# Side-chain replacements in a nanobody designed against a Streptomyces DUF4158 domain-containing protein

Target sequence: MARTPLDLDELVEHWTLLKDEQALVSGKRGATRLGLAVLLKFYTQYGRFPRNRAELPGEAVEFVARSVQVPASELWVRWSAGRRRCTGRGR

Starting nanobody (VHH): EVQLQASGGGLVQAGGSLRLSCAASGRTDSIELAAWFRQAPGKEREFVTAIDWSLGVTSYTDSVKGRFTISRDNAKNTVYLEMNSLKPEDTAVYYCATSDEVGGILYRFASSYDYWGQGTQVTVSS

In silico complex, binder last:
């Protein structure tokens, strides 16, 4: 999935929440639900979590966002906050 | 429902171009996926191309890649198929279809589509 561009085949095959995955995220709301869903689908493809935001294709995030009914913009705010714990705030 | 009206077919020489239109009316706010299928005489209806309505991401069957382009105009609730470098093998009745869900890998199957247009004939002469 490092390749661009994504097409509909790739979105459908790799970025569609399966029934049990829908159940897994169903207890979360907002950015947490979207973040969990995106990380889950990334993990099922690559066997690891993404190292940075650039590894998440925008079309894929939007596709997942639609399926969990959470705006993609909420992911970017939460992603930035979560990633920032490593920026040396522990001074 | 959704009602679909396909148009723009005709007779064209090999190497020529045509643009098909598919106008949707009714509950068009539910459309998530639109597609074109075609059926040549004596053959089964086959998938040509699809577009995700909101994202604009597309897919094409191999035989038309680089020659056909699907697009949509959400303001007009219309899907287009721009066909270039036409070949006699492209001769068929072309059908547009929509679905209220993208549906997994089965979106290439006609049974995944809820609404269908009447079709428009495309004839490519050699």
């Amino acid at each position: 999935m490092a390749r661009t561009p994504l097409d509909l085949d790739e979105l459908v095959e790799h970025w569609t929440l399966l029934k049990d995955e829908q159940a897994l995220v169903s207890g979360k709301r907002g950015a947490t639900r979207l973040g969990l869903a995106v990380l889950l689908k990334f993990y099922t493809q690559y066997g690891r979590f993404p190292r940075n935001r650039a590894e998440l294709p925008g079309e894929a995030v939007e596709f997942v966002a639609r399926s969990v009914q959470v705006p993609a913009s909420e992911l970017w705010v939460r992603w930035s906050a979560g990633r920032r714990r490593c920026t040396g705030r522990g001074r | 429902e959704v009602q679909l009206q396909a148009s723009g077919g005709g007779l064209v020489q090999a190497g020529g171009s045509l643009r098909l239109s598919c106008a949707a009316s009714g509950r068009t706010d539910s459309i998530e996926l639109a597609a074109w299928f075609r059926q040549a005489p004596g053959k089964e209806r086959e998938f040509v191309t699809a577009i995700d309505w909101s994202l604009g991401v597309t897919s094409y069957t191999d035989s038309v890649k680089g020659r056909f382009t699907i697009s949509r105009d959400n303001a007009k609730n219309t899907v287009y198929l721009e066909m270039n470098s036409l070949k006699p093998e492209d001769t068929a009745v072309y059908y547009c279809a929509t679905s209220d869900e993208v549906g997994g890998i089965l979106y290439r199957f006609a049974s995944s589509y809820d609404y269908w247009g009447q079709g428009t004939q495309v004839t490519v002469s050699s």

The site comprises target helix residues L8, D9, L11, V12, E13, E59, E62, F63 and R66, with loop residues D7 and T16. It combines hydrophobic side chains with several acids and an arginine, and the nanobody meets it through CDR2 and CDR3. Numbering is sequential along each chain rather than by an antibody scheme.

All structures and binding outcomes here are computed, and none is measured. Each variant is compared with the parent sequence, meaning the best design so far.

## 1. T58V

In the binder's CDR2, T58 forms a backbone-to-backbone hydrogen bond with target L8. Its replacement by valine is predicted to be harmless but no improvement, so the parent sequence stays. The bond persists, as suits a contact that needs no side-chain hydroxyl, and binder E32 gains a salt bridge to target R66.

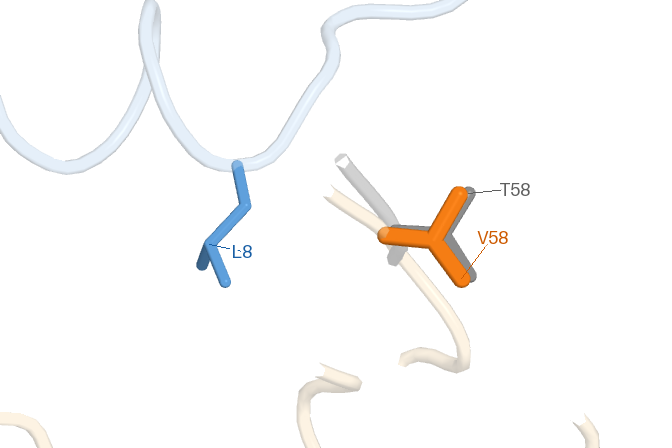
T58V beside target L8, with the old side chain gray, the new one orange and target residues blue. These views use one predicted model apiece and draw its polar contacts as dashes; the description keeps to bonds found in a majority of the models.

## 2. D52F, V57T, I105T

Binder D52 in CDR2 pairs with target R66, V57 lies against target D7, L8, L11 and E59, and I105 in CDR3 touches target V12. The variant is expected to be a weaker binder and is dropped. It has no reliable pose, though losing a charge pair and making two hydrophobic contacts more polar could both contribute.

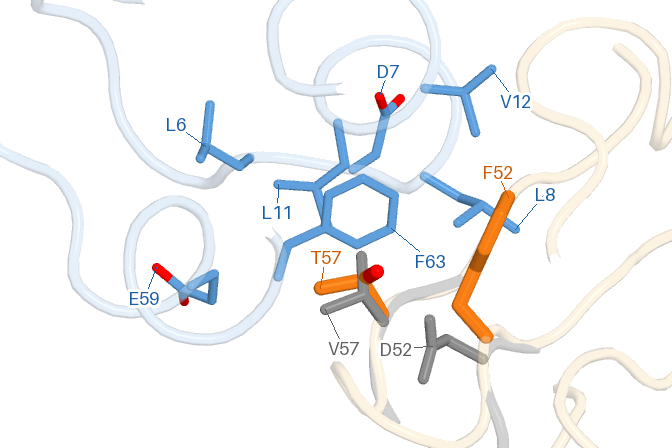
V57T and D52F superposed on the parent's pose, near target L8, L11, E59 and F63.

## 3. V57F, G104R, Y107V

Binder V57 retains its starting contacts. In CDR3, G104 grazes target V12, while Y107 covers target L8, D9 and V12 and hydrogen-bonds to D9.

This variant is expected to be a much stronger binder and becomes the parent sequence. F57 contacts target L8, L11, E59 and F63, V107 rests on L8, and R104 has no lasting partner. Binder E32 in CDR1 now pairs with R66, D52 reaches L8, and L55 shifts from E62 to R66. The aromatic ring may fill the hydrophobic patch better, but no single replacement can take the credit.

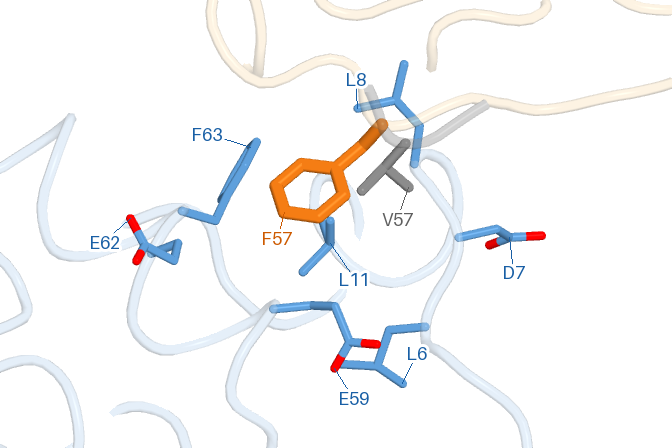
V57F among target L8, L11, E59, E62 and F63.

## 4. S59A, V102I, R108G

Binder S59 in CDR2 and R108 in CDR3 engage target D9 through a hydrogen bond and a salt bridge, respectively; V102 in CDR3 touches target F63. The combination is predicted to be very harmful and is discarded. The nanobody docks differently, with A59 on target F49, I102 on target T32, G35, L36 and L39, and G108 unengaged. Removing two partners of D9 plausibly unseats the original pose.

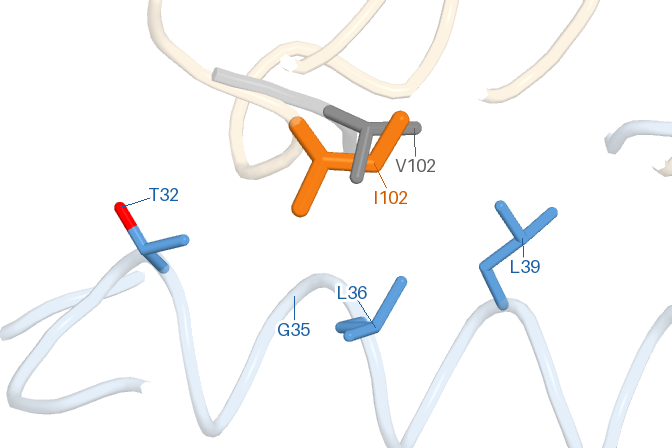
V102I near target T32, G35, L36 and L39, with the parent binder superposed on the variant's pose.

## 5. D29S, V102I

Binder D29 in CDR1 has no persistent target contact, and V102 lies on target F63. Together the replacements are predicted to be helpful, and both enter the parent sequence. S29 remains unengaged, while I102 touches target L8. Isoleucine's extra carbon may improve the fit, or removing an acid may suit this acidic site; the effects are not separated.

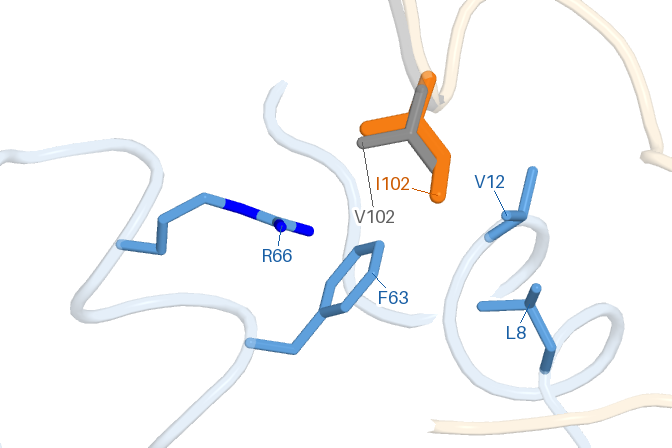
V102I near target L8, V12, F63 and R66.

## 6. F57V, I102V

Binder F57 contacts target L8, L11, E59 and F63, and I102 contacts L8. Restoring both valines is predicted to be harmful, and the parent sequence stands. The valines resume their starting contacts, binder L55 trades target R66 for E62, and binder L106 loses target E13. The larger side chains appear to fit better, at least as a pair.

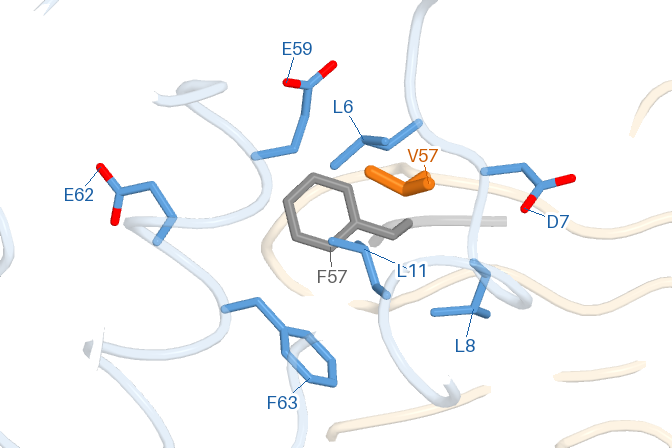
F57V among target D7, L8, L11, E59 and F63.

## 7. D52L, I105V, V107R

Binder D52 touches target L8 and pairs with R66, and I105 only brushes V12. V107 lies on target L8 and D9, with a backbone hydrogen bond to D9.

The variant is expected to be a much weaker binder and is set aside. L52 contacts L8 and F63, V105 disengages, and R107 touches V12 and forms a salt bridge with D9. Binder L55 loses F63, and L106 loses E13. The new charge pair apparently cannot offset these losses and that of the D52 bridge.

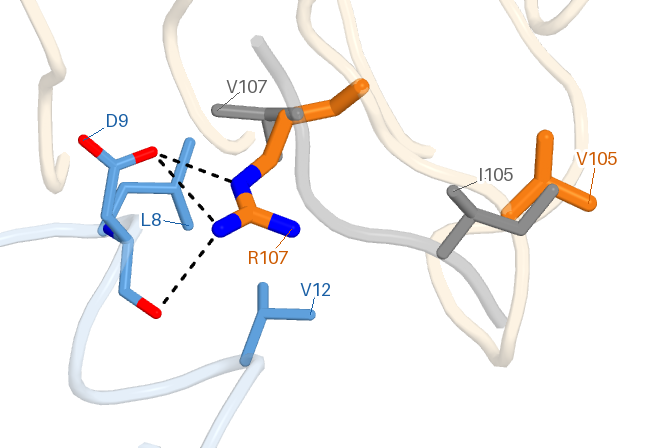
V107R and I105V near target L8, D9 and V12.

## 8. L55A, T58I, I102F

Binder L55 in CDR2 rests on target F63 and R66, while T58 bonds to the backbone of target L8 and I102 touches that same leucine. These replacements are predicted to be very harmful and are not kept. No dependable pose emerges. Alanine may leave a gap or phenylalanine may crowd the interface, but the cause is unresolved.

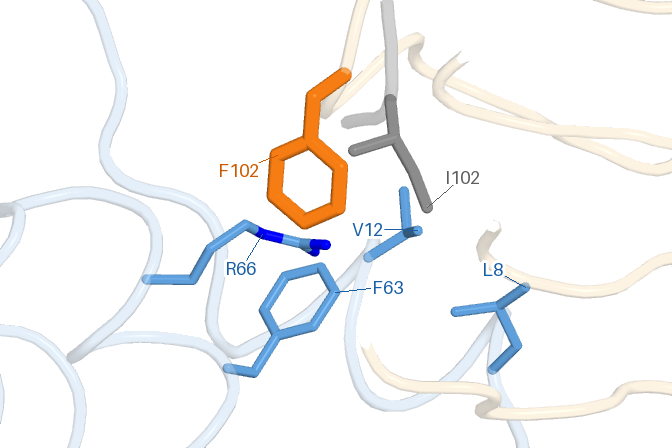
I102F superposed on the parent's pose, near target L8, V12, F63 and R66.

## 9. L55W, F57K, G103W

Binder L55 and F57 together cover target L8, L11, E59, F63 and R66, and G103 in CDR3 skims target V12 and T16. A much weaker binder is expected, so the parent sequence remains. The variant cannot be placed with confidence. Two tryptophans may be too bulky, and lysine may suit the hydrophobic patch poorly despite the nearby glutamates.

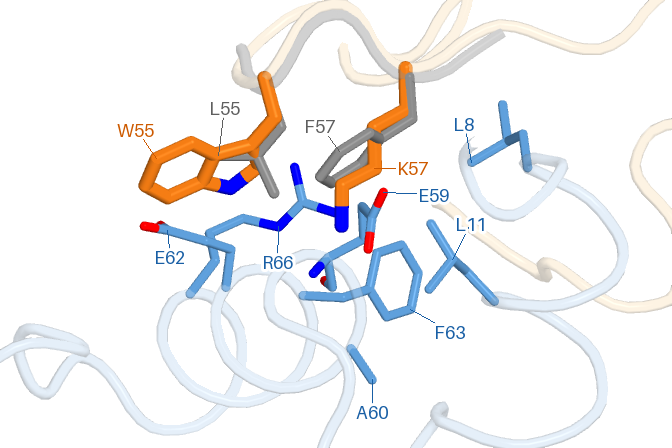
F57K and L55W superposed on the parent's pose, near target L11, E59, E62, F63 and R66.

## 10. D52Y, L106V, R108N

Binder D52 pairs with target R66. In CDR3, L106 spans target D9, V12 and E13, and R108 holds D9 by a salt bridge and a backbone hydrogen bond. The set is predicted to be very harmful and is dropped. The pose is uncertain, plausibly because charge pairs to both R66 and D9 are removed.

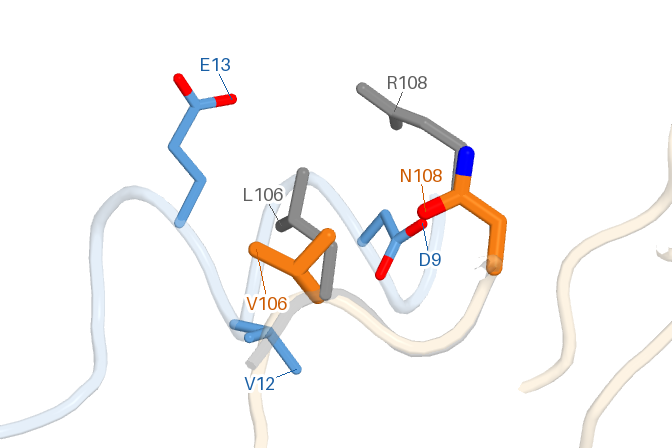
L106V and R108N superposed on the parent's pose, near target D9, V12 and E13.

## 11. S59K

In the current parent sequence, binder S59 hydrogen-bonds to target D7. With lysine here, the nanobody is expected to be a stronger binder, and the replacement is carried forward. K59 lies along target D7 and D9 and forms a salt bridge with D7, although binder F57 loses L8. A long, positive side chain probably complements the two aspartates better than serine does.

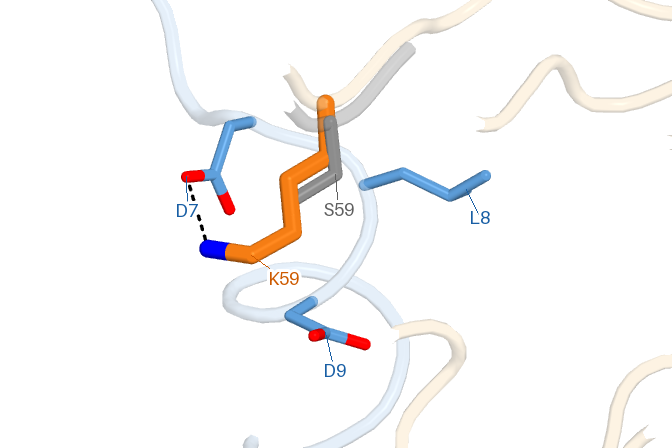
S59K beside target D7, L8 and D9.

## 12. D52F, K59R, I102V

Binder D52 and K59 pair with target R66 and D7, respectively, while I102 now only grazes target V12, F63 and R66. The replacements are predicted to be very harmful, leaving the parent sequence unchanged. No reliable pose results. Since arginine preserves the positive charge and I102 is peripheral, D52F is the likeliest cause, though it is not isolated.

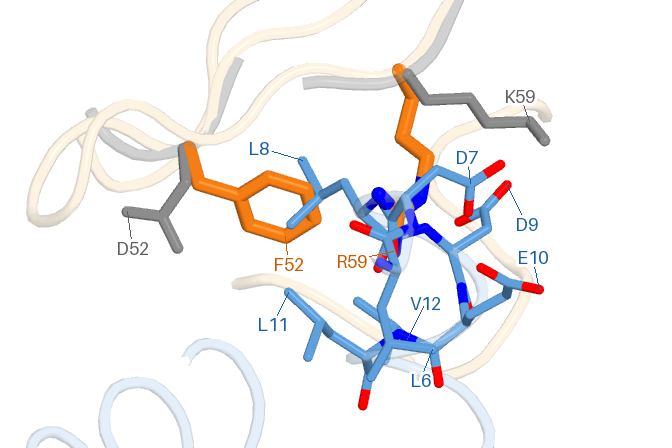
K59R and D52F superposed on the parent's pose, near target D7, L8, D9 and V12.

## 13. I51L, F57M, R108M

Binder I51 in CDR2 brushes target L8, F57 now contacts target L11, E59 and E62, and R108 pairs with target D9. This variant is expected to be a weaker binder and is not retained. L51 stays marginal, M57 loses E62, and M108 keeps only the backbone hydrogen bond. Binder L106 also loses E13. K59 gains a bridge to D9, which apparently does not make up for the lost arginine and reduced packing.

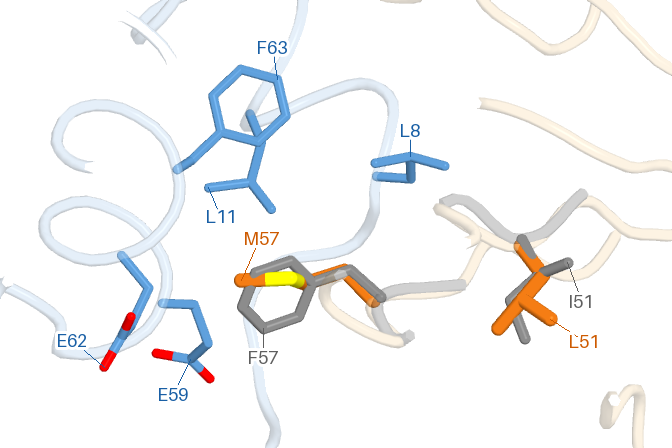
F57M and I51L near target L8, L11, E59 and E62.

## 14. K59N, V107R

Binder K59 pairs with target D7, and V107 sits on target L8 and D9. The two replacements are predicted to be very harmful and are discarded. N59 hydrogen-bonds to D9 and R107 forms a salt bridge with it, while F57 reaches F63. However, the bridges from K59 to D7 and from E32 to R66 disappear, as do the contacts of D52 with L8 and L106 with D9. Adding partners for D9 seems a poor trade for these losses.

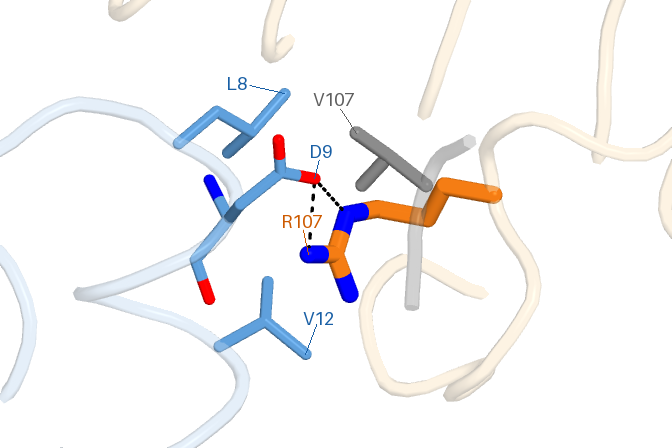
V107R beside target L8, D9 and V12.

## 15. D52L, S54R, L106Y

In CDR2, binder D52 pairs with target R66 and S54 hydrogen-bonds to it; L106 covers target D9, V12 and E13. The result is expected to be a much weaker binder, and the parent sequence stays.

The pose shifts: L52 contacts L8, V12 and F63, R54 finds no stable partner, and Y106 hydrogen-bonds to E13. Binder F57 leaves L11 and E59 for F63 and R66. The L55 backbone bonds to R66, but E32 loses its bridge. Surrounding the target arginine with less negative and more positive charge probably disfavors the original fit.

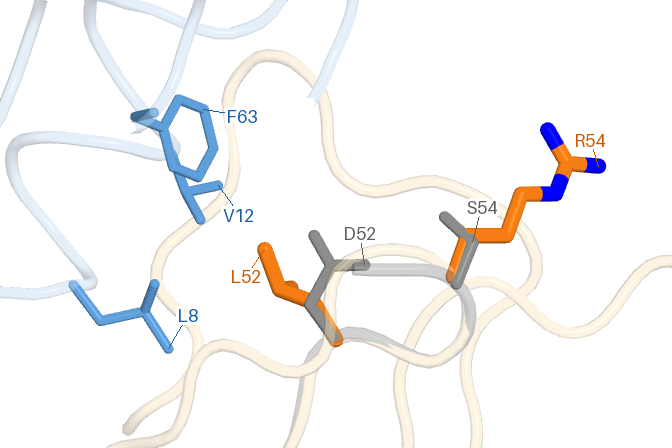
D52L and S54R near target L8, V12 and F63, with the parent binder superposed on the variant's pose.

## 16. L55Y, F57Y

Binder L55 lies on target F63 and R66, and F57 on target L11, E59 and E62. Introducing two tyrosines is predicted to be very harmful, so neither is kept. Y57 hydrogen-bonds to E62, but Y55 loses F63 and binder S54 loses its bond to R66. Added bulk and hydroxyl groups may fit this patch poorly.

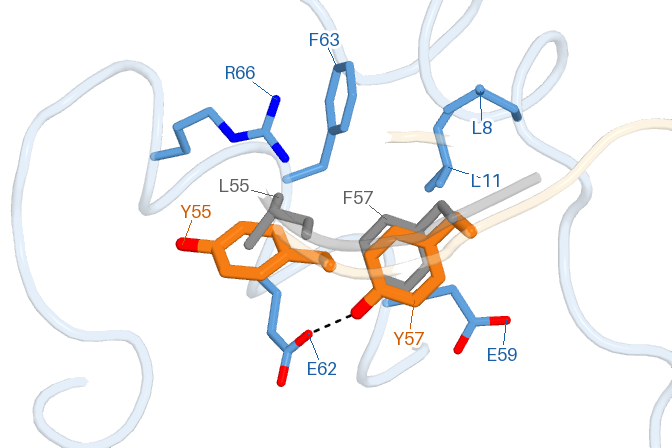
F57Y and L55Y near target L11, E59, E62, F63 and R66.

## 17. V107K, R108A

Binder V107 and R108 both make backbone hydrogen bonds to target D9; V107 also touches L8, and R108 supplies a salt bridge. The variant is expected to be a much weaker binder and is dropped. Its pose is unresolved, suggesting that a neighboring lysine cannot stand in for the valine and arginine pair.

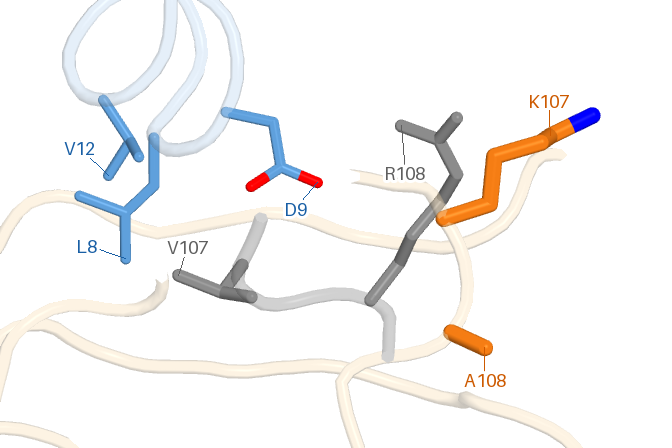
V107K and R108A superposed on the parent's pose, near target L8, D9 and V12.

## The resulting design

The best design overall is variant 11: EVQLQASGGGLVQAGGSLRLSCAASGRTSSIELAAWFRQAPGKEREFVTAIDWSLGFTKYTDSVKGRFTISRDNAKNTVYLEMNSLKPEDTAVYYCATSDEIGRILVRFASSYDYWGQGTQVTVSS

It carries D29S, V57F, S59K, V102I, G104R and Y107V, has a confidently modelled interface, and is expected to be a much stronger binder than the starting nanobody.

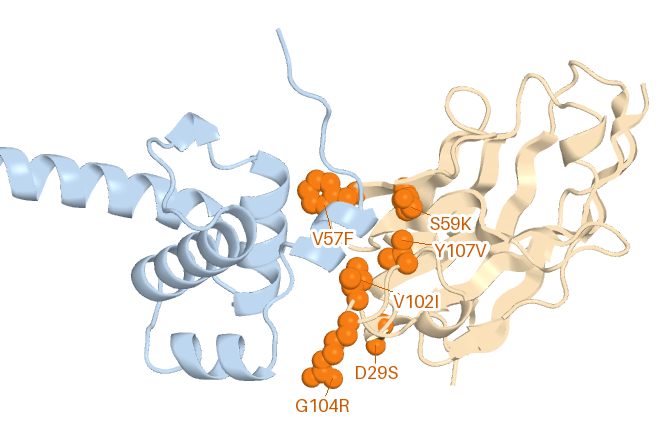
The whole complex, with the target pale blue, the binder pale orange and side chains that differ from the start as orange spheres.

## What the predictions favor

The predictions favor hydrophobic packing flanked by complementary charges. Binder L55 covers target F63 and R66, F57 covers L11, E59 and E62, L106 covers D9, V12 and E13, and a compact V107 sits on L8 and D9. Target R66 takes binder acids E32 and D52 and the S54 hydroxyl, while target D7 and D9 take the positive K59 and R108. Backbone hydrogen bonds from binder positions 58, 107 and 108 complete the interface, and position 58 tolerates valine.

The predictions argue against hydrophobic residues at binder position 52, removal of R108, positive side chains at 107, and exchanging L55 or F57 for the alternatives tried. These warnings all rest on combined replacements, so individual blame is uncertain. S59K is the only predicted gain traced to a single replacement.